# Designing a Minibinder for a Streptomyces Anti-Sigma Factor Antagonist

How does a small helical protein recognize a surface that is both charged and greasy? Our target, an anti-sigma factor antagonist from Streptomyces, presents aspartate-rich loops beside hydrophobic side chains and flanking arginines.

Target: MLSSPNEDRAVRISTRQERSALVLTVSGDLDIDSVAPLGLALTAAADDDSGPVVVDLSGVGFADSTTVNVLLQGHTALGDRLRLAAPSPFMRRLIDVIGLGSALPVLPTVDDAIDAVLPS

Starting binder: SKNRREISRLYREFVYLYQELGSEEYEEIGDEIFLFWLSGNSTEEEDKEMIEYIKELIEKAKKEIEEQ

The two are predicted to dock like this:
């Protein structure tokens, strides 16, 4: 039996500093088995940086409730620093259905997220 | 729980099937499944019922793909 057809949906996270922000670029399918690296990256960002932390969701094709929990835990650790950017069509619908945008800033592009002036 | 993990696995499969179909009806059902799962209030029996429901949706969606 061949392995799972989801091998090209493996989670990848890369980081870069862009202007004042740390940008976490995430791709793949996020679930209970694959979300831990995102959680670790958000925790590390809370410890090391003082500027915006932007999660680039453009490559995320799927997320389950564990991903939502990790993002909310990241918000607890980072406060106003945490911003979500460039959600895929799936992520945009998910964010809208659950109302995540009321808890976390969601912006159309990474540049918007880096530059955002947040009222909260 | 092992049932909650199974729901997540089945939900993922259903999402990819209905995206292939382009079905707004199935997409709305997927939203309801996610909200059920996110609530965290379900009983073990309700989780088992959800598992069987998603399996039926998956089979129906696969058949519709084959018929297109």
């Amino acid at each position: 039996m061949l392995s799972s057809p989801n091998e090209d949906r493996a989670v990848r996270i890369s980081t870069r500093q862009e202007r004042s922000a740390l940008v976490l670029t995430v791709s793949g399918d996020l679930d209970i088995d694959s979300v831990a690296p995102l959680g670790l990256a958000l925790t590390a960002a809370a410890d090391d940086d003082s500027g915006p932390v932007v999660v680039d969701l453009s490559g995320v094709g799927f997320a389950d409730s564990t991903t939502v929990n990790v993002l909310l835990q990241g918000h607890t650790a980072l406060g106003d620093r945490l911003r979500l950017a460039a959600p895929s069509p799936f992520m945009r619908r998910l964010i809208d259905v659950i109302g995540l945008g009321s808890a976390l800033p969601v912006l159309p592009t990474v540049d918007d997220a880096i530059d955002a002036v947040l009222p909260s | 729980s092992k049932n909650r993990r199974e729901i997540s696995r089945l939900y993922r499969e259903f999402v990819y099937l209905y995206q292939e179909l382009g079905s707004e009806e199935y997409e709305e059902i997927g939203d309801e499944i996610f909200l059920f799962w996110l609530s965290g209030n379900s009983t073990e029996e309700e989780d088992k019922e959800m598992i069987e429901y998603i399996k039926e949706l998956i089979e129906k969606a696969k058949k519709e793909i084959e018929e297109q």

Every structure, gain, loss and tie here is computed rather than measured. Each variant is compared with its parent, the best design so far.

## 1. R5L/Y16Q

Problem: Binder Arg5 contacts target Ile32 and salt-bridges Asp33; binder Tyr16 hydrogen-bonds to target Arg9 and Asp29 and touches Phe62. Is R5L/Y16Q harmful or helpful?

Solution: Very harmful, the prediction says. No reliable binding arrangement emerges. Lost polar interactions at either position could be responsible.

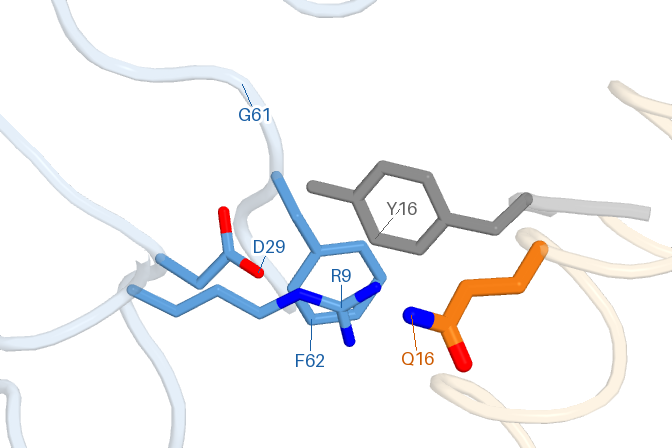
Y16Q, with the old side chain gray, the new one orange, and target Arg9, Asp29 and Phe62 blue. Here and below, any dashes link polar atoms that lie close in one sampled model; the text follows the consensus of the predictions, so the two can differ.

## 2. S8A/Y16L

Problem: Binder Ser8 hydrogen-bonds to target Asp64, and binder Tyr16 to target Arg9 and Asp29. Can S8A/Y16L out-bind the parent?

Solution: No, it is predicted to fall far short. Its placement is uncertain. Both substitutions remove hydroxyls, plausibly costing hydrogen bonds.

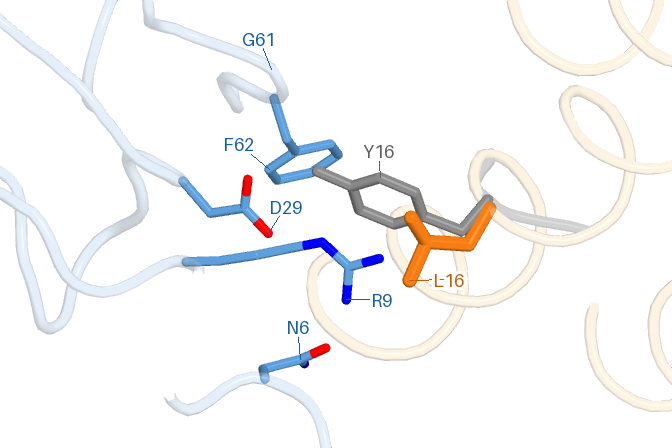
Y16L, overlaid on the parent's pose, near target Arg9, Asp29 and Phe62.

## 3. R12Y/L35Y

Problem: Binder Arg12 salt-bridges target Asp29 and Asp31 and leans on Phe62; binder Leu35 touches target Val97. R12Y/L35Y would impair recognition. True?

Solution: True, predicted recognition suffers badly. No convincing complex forms, perhaps through lost charge, added bulk, or both.

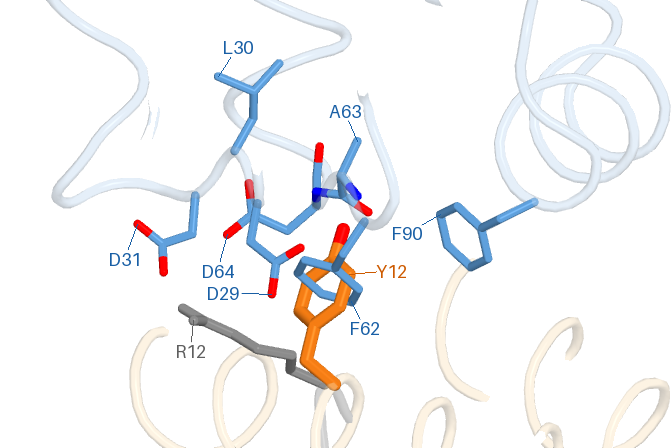
R12Y, overlaid on the parent's pose, near target Asp29, Asp31 and Phe62.

## 4. R5G/D31S

Problem: Binder Arg5 pairs with target Asp33; the binder's own Asp31 pairs with target Arg93 and touches Val97. True or false: R5G/D31S would outperform the parent?

Solution: False, it is expected to underperform severely. Its contacts cannot be trusted. Both substitutions remove salt-bridging charges, and glycine may also loosen the helix.

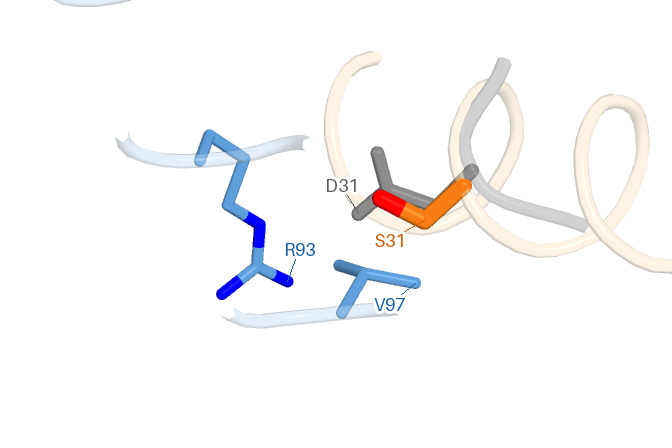
Binder D31S near target Arg93 and Val97.

## 5. R12H

Problem: Now binder Arg12, the partner of target Asp29 and Asp31, changes alone. Up, down, or flat: binding after R12H?

Solution: Sharply down, as computed. The binder finds no dependable position. Histidine, shorter and mostly neutral, probably cannot bridge those carboxylates.

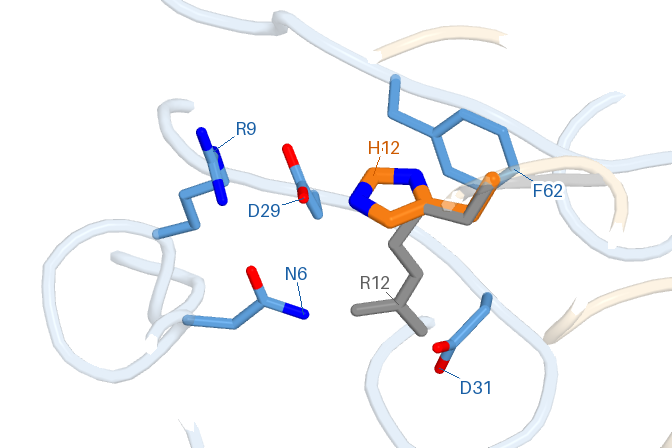
R12H, overlaid on the parent's pose, near target Asp29, Asp31 and Phe62.

## 6. E28F/F34W

Problem: On the binder's second helix, Glu28 grazes target Arg93, while Phe34 nestles against target Asp64, Ser65, Val68, Leu94 and Ile98. Is E28F/F34W harmful or helpful?

Solution: Harmful, by prediction. Both new residues keep their predecessors' neighbors, but binder Val15 loses target Phe62, and binder Leu38 loses target Ser65. Extra bulk may shift the helices, though neither substitution is isolated.

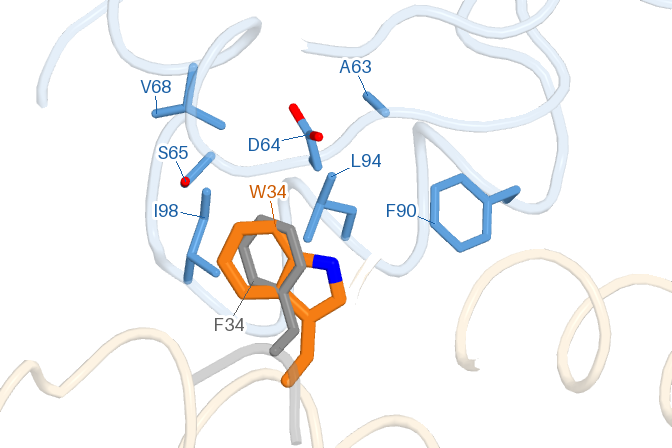
F34W near target Asp64, Ser65, Val68, Leu94 and Ile98.

## 7. W37M

Problem: Binder Trp37, on the second helix, rests against target Asp64 and Ser65. Can W37M out-bind the parent?

Solution: Yes, it is predicted to, and W37M is carried forward. Methionine only brushes those residues. Perhaps a large ring suits this polar spot poorly; the contacts alone do not explain the gain.

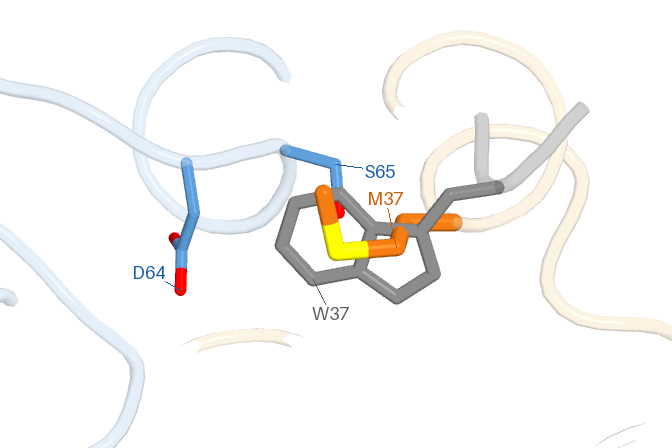
W37M beside target Asp64 and Ser65.

## 8. Y16F

Problem: In this parent, binder Tyr16 touches target Arg9 and hydrogen-bonds to Asp29. Y16F would impair recognition. True?

Solution: True, modelled recognition weakens. Phe16 holds no lasting target contact. Since only the hydroxyl is removed, its hydrogen bond probably anchors the ring.

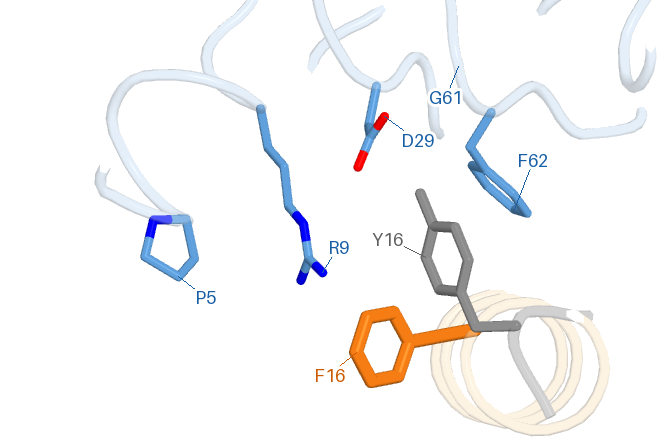
Y16F near target Arg9, Asp29 and Phe62.

## 9. R12E

Problem: Binder Arg12 still bridges target Asp29 and Asp31. True or false: R12E would outperform the parent?

Solution: False, predicted binding is far poorer. No credible arrangement appears. Glutamate likely repels the aspartates, and every replacement tried here gives up arginine's positive charge.

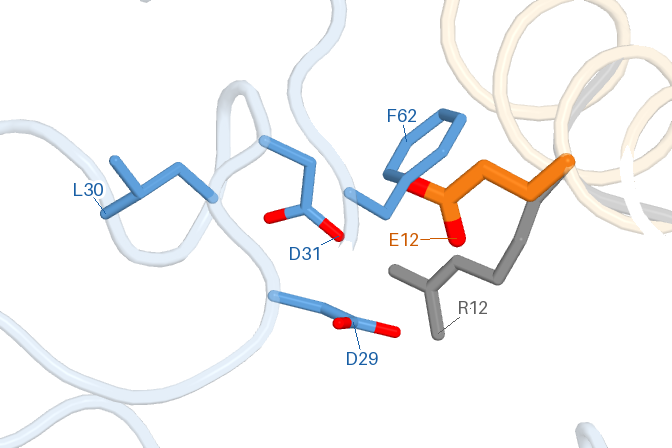
R12E, overlaid on the parent's pose, near target Asp29, Asp31 and Phe62.

## 10. V15T/E27Q

Problem: Binder Val15 contacts target Phe62 and Phe90; binder Glu27 salt-bridges target Arg93. Up, down, or flat: binding after V15T/E27Q?

Solution: Up, in the prediction, so both substitutions stay. Thr15, shaped like valine, keeps both aromatic neighbors, and Gln27 lies against Arg93 without the salt bridge. These contacts leave the gain unexplained.

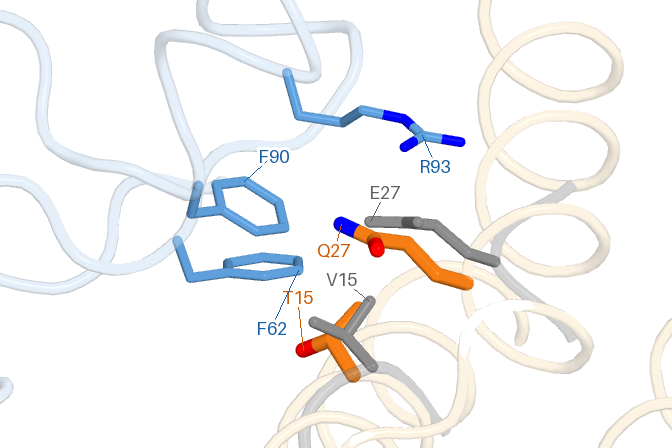
V15T/E27Q with target Phe62, Phe90 and Arg93.

## 11. S8E/L38A

Problem: Binder Ser8 hydrogen-bonds to target Asp64; binder Leu38 contacts target Ser65, Val68 and Ile98. Is S8E/L38A harmful or helpful?

Solution: Very harmful, as modelled. Glu8 hydrogen-bonds to the target's Ile32 backbone but sits near its Asp31 and Asp64, suggesting repulsion. Ala38 scarcely reaches the target, and binder Tyr11 and Phe34 lose target Phe90 and Val68, respectively.

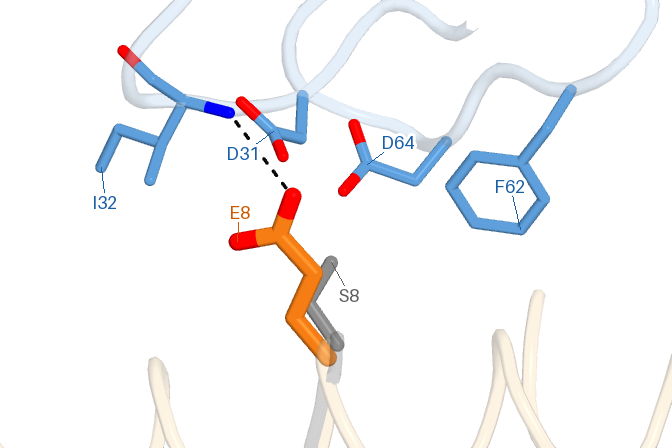
S8E near target Asp31, Ile32 and Asp64.

## 12. S39A

Problem: Binder Ser39, on the second helix, makes no persistent target contact. Can S39A out-bind the parent?

Solution: No, the prediction is roughly a tie, and the parent stays. Alanine is equally disengaged, which probably explains the indifference.

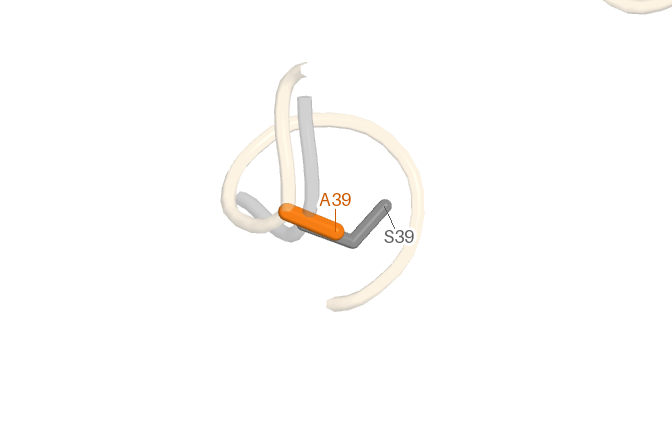
S39A, with no target residue close enough to draw.

## 13. F34L/L38A/I65V

Problem: Binder Phe34 and Leu38 both contact target Ser65, Val68 and Ile98; binder Ile65, on the third helix, lacks a regular target partner. F34L/L38A/I65V would impair recognition. True?

Solution: Not true; predicted recognition improves, and all three are kept. Leu34 contacts target Asp64, Leu94, Val97 and Ile98, Ala38 skims the surface, and Val65 remains disengaged. Binder Tyr11 trades target Phe90 for Asp64, against which binder Ser8 stops packing. Smaller side chains may let the helices settle differently, though none earns individual credit. L38A's presence here points suspicion toward S8E in variant 11.

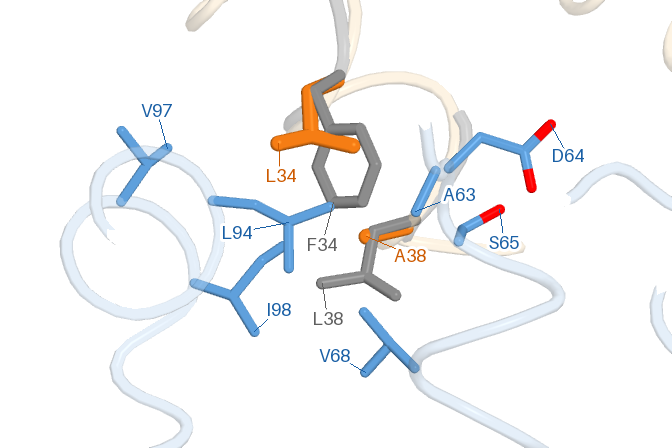
F34L/L38A near target Asp64, Ser65, Leu94, Val97 and Ile98.

## 14. R5V

Problem: Binder Arg5 touches target Ile32 and pairs with Asp33. True or false: R5V would outperform the parent?

Solution: False, it is expected to underperform. Val5 keeps Ile32 but loses the salt bridge, and binder Arg12 stops packing against target Asp29. The binder's Arg9 picks up Asp33, apparently without fully compensating.

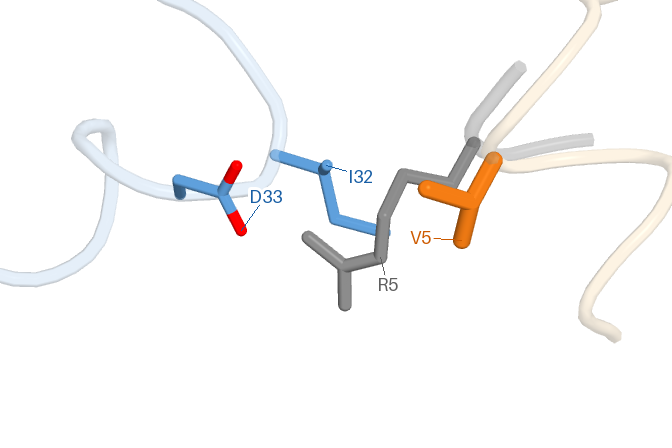
R5V beside target Ile32 and Asp33.

## 15. L34V

Problem: Binder Leu34 reaches target Asp64, Leu94, Val97 and Ile98. Up, down, or flat: binding after L34V?

Solution: Down, as computed. Val34 retains only Leu94, although binder Tyr16 gains packing against target Asp29. Valine seems too short to span this largely hydrophobic patch.

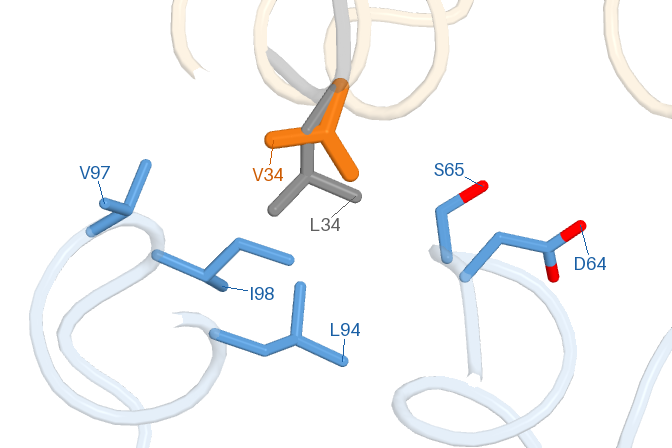
L34V near target Asp64, Leu94, Val97 and Ile98.

## 16. Q27M/L35I

Problem: Binder Gln27 rests against target Arg93, and binder Leu35 against target Val97. Is Q27M/L35I harmful or helpful?

Solution: Harmful, the prediction suggests. Both partners are retained, so contacts offer no explanation. Lost polarity at 27 or isoleucine's weaker helix preference might contribute.

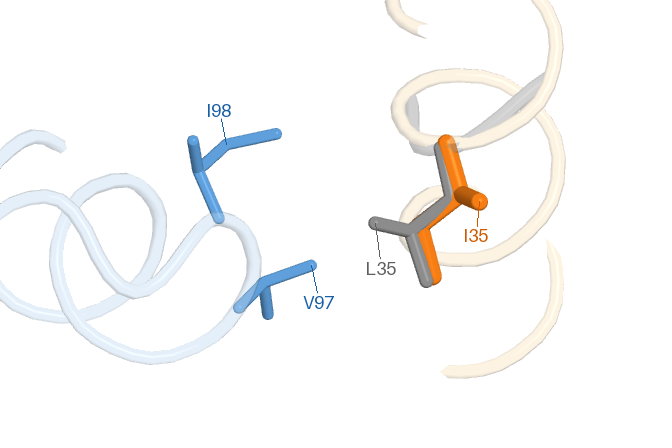
L35I beside target Val97 and Ile98.

## What the target wants

The overall best is variant 13, carrying V15T/E27Q/F34L/W37M/L38A/I65V. It is predicted to bind far better than the start, with a confidently modelled interface.

Final binder: SKNRREISRLYREFTYLYQELGSEEYQEIGDEILLFMASGNSTEEEDKEMIEYIKELIEKAKKEVEEQ

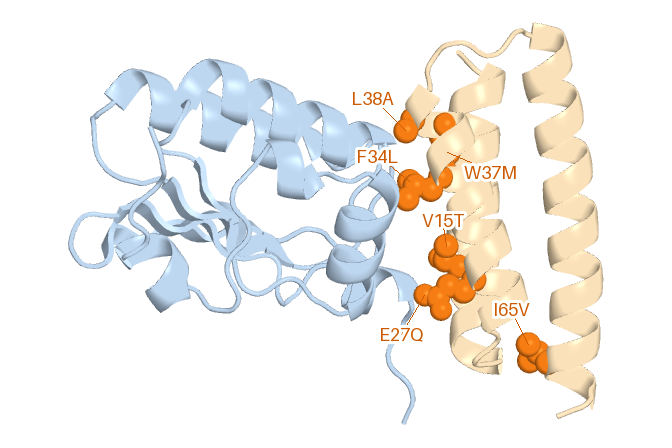
The final complex, target pale blue and binder pale orange, with side chains that differ from the start as orange spheres.

On the binder's first helix, the predictions favor positive charges and hydroxyls facing the acidic loops: Arg5 for target Asp33, Arg12 for target Asp29 and Asp31, and Tyr16 for target Arg9 and Asp29. Single substitutions support each. Small, neutral Ser8 appears to suit target Asp64, though it changes only in combinations. Binder Tyr11 and Thr15 cover target Phe62.

On the second helix, they favor medium-sized hydrophobic residues, Leu34 and Leu35, against the target's Leu94, Val97 and Ile98 patch. Binder Glu24 and Asp31 salt-bridge target Arg93, with binder Gln27 alongside. Methionine is preferred to tryptophan at binder position 37, and alanine can suffice at 38.

The predictions discourage removing the binder's Arg5, Arg12 or Tyr16 hydroxyl, placing negative charge near the target's aspartates, and shortening binder position 34 to valine.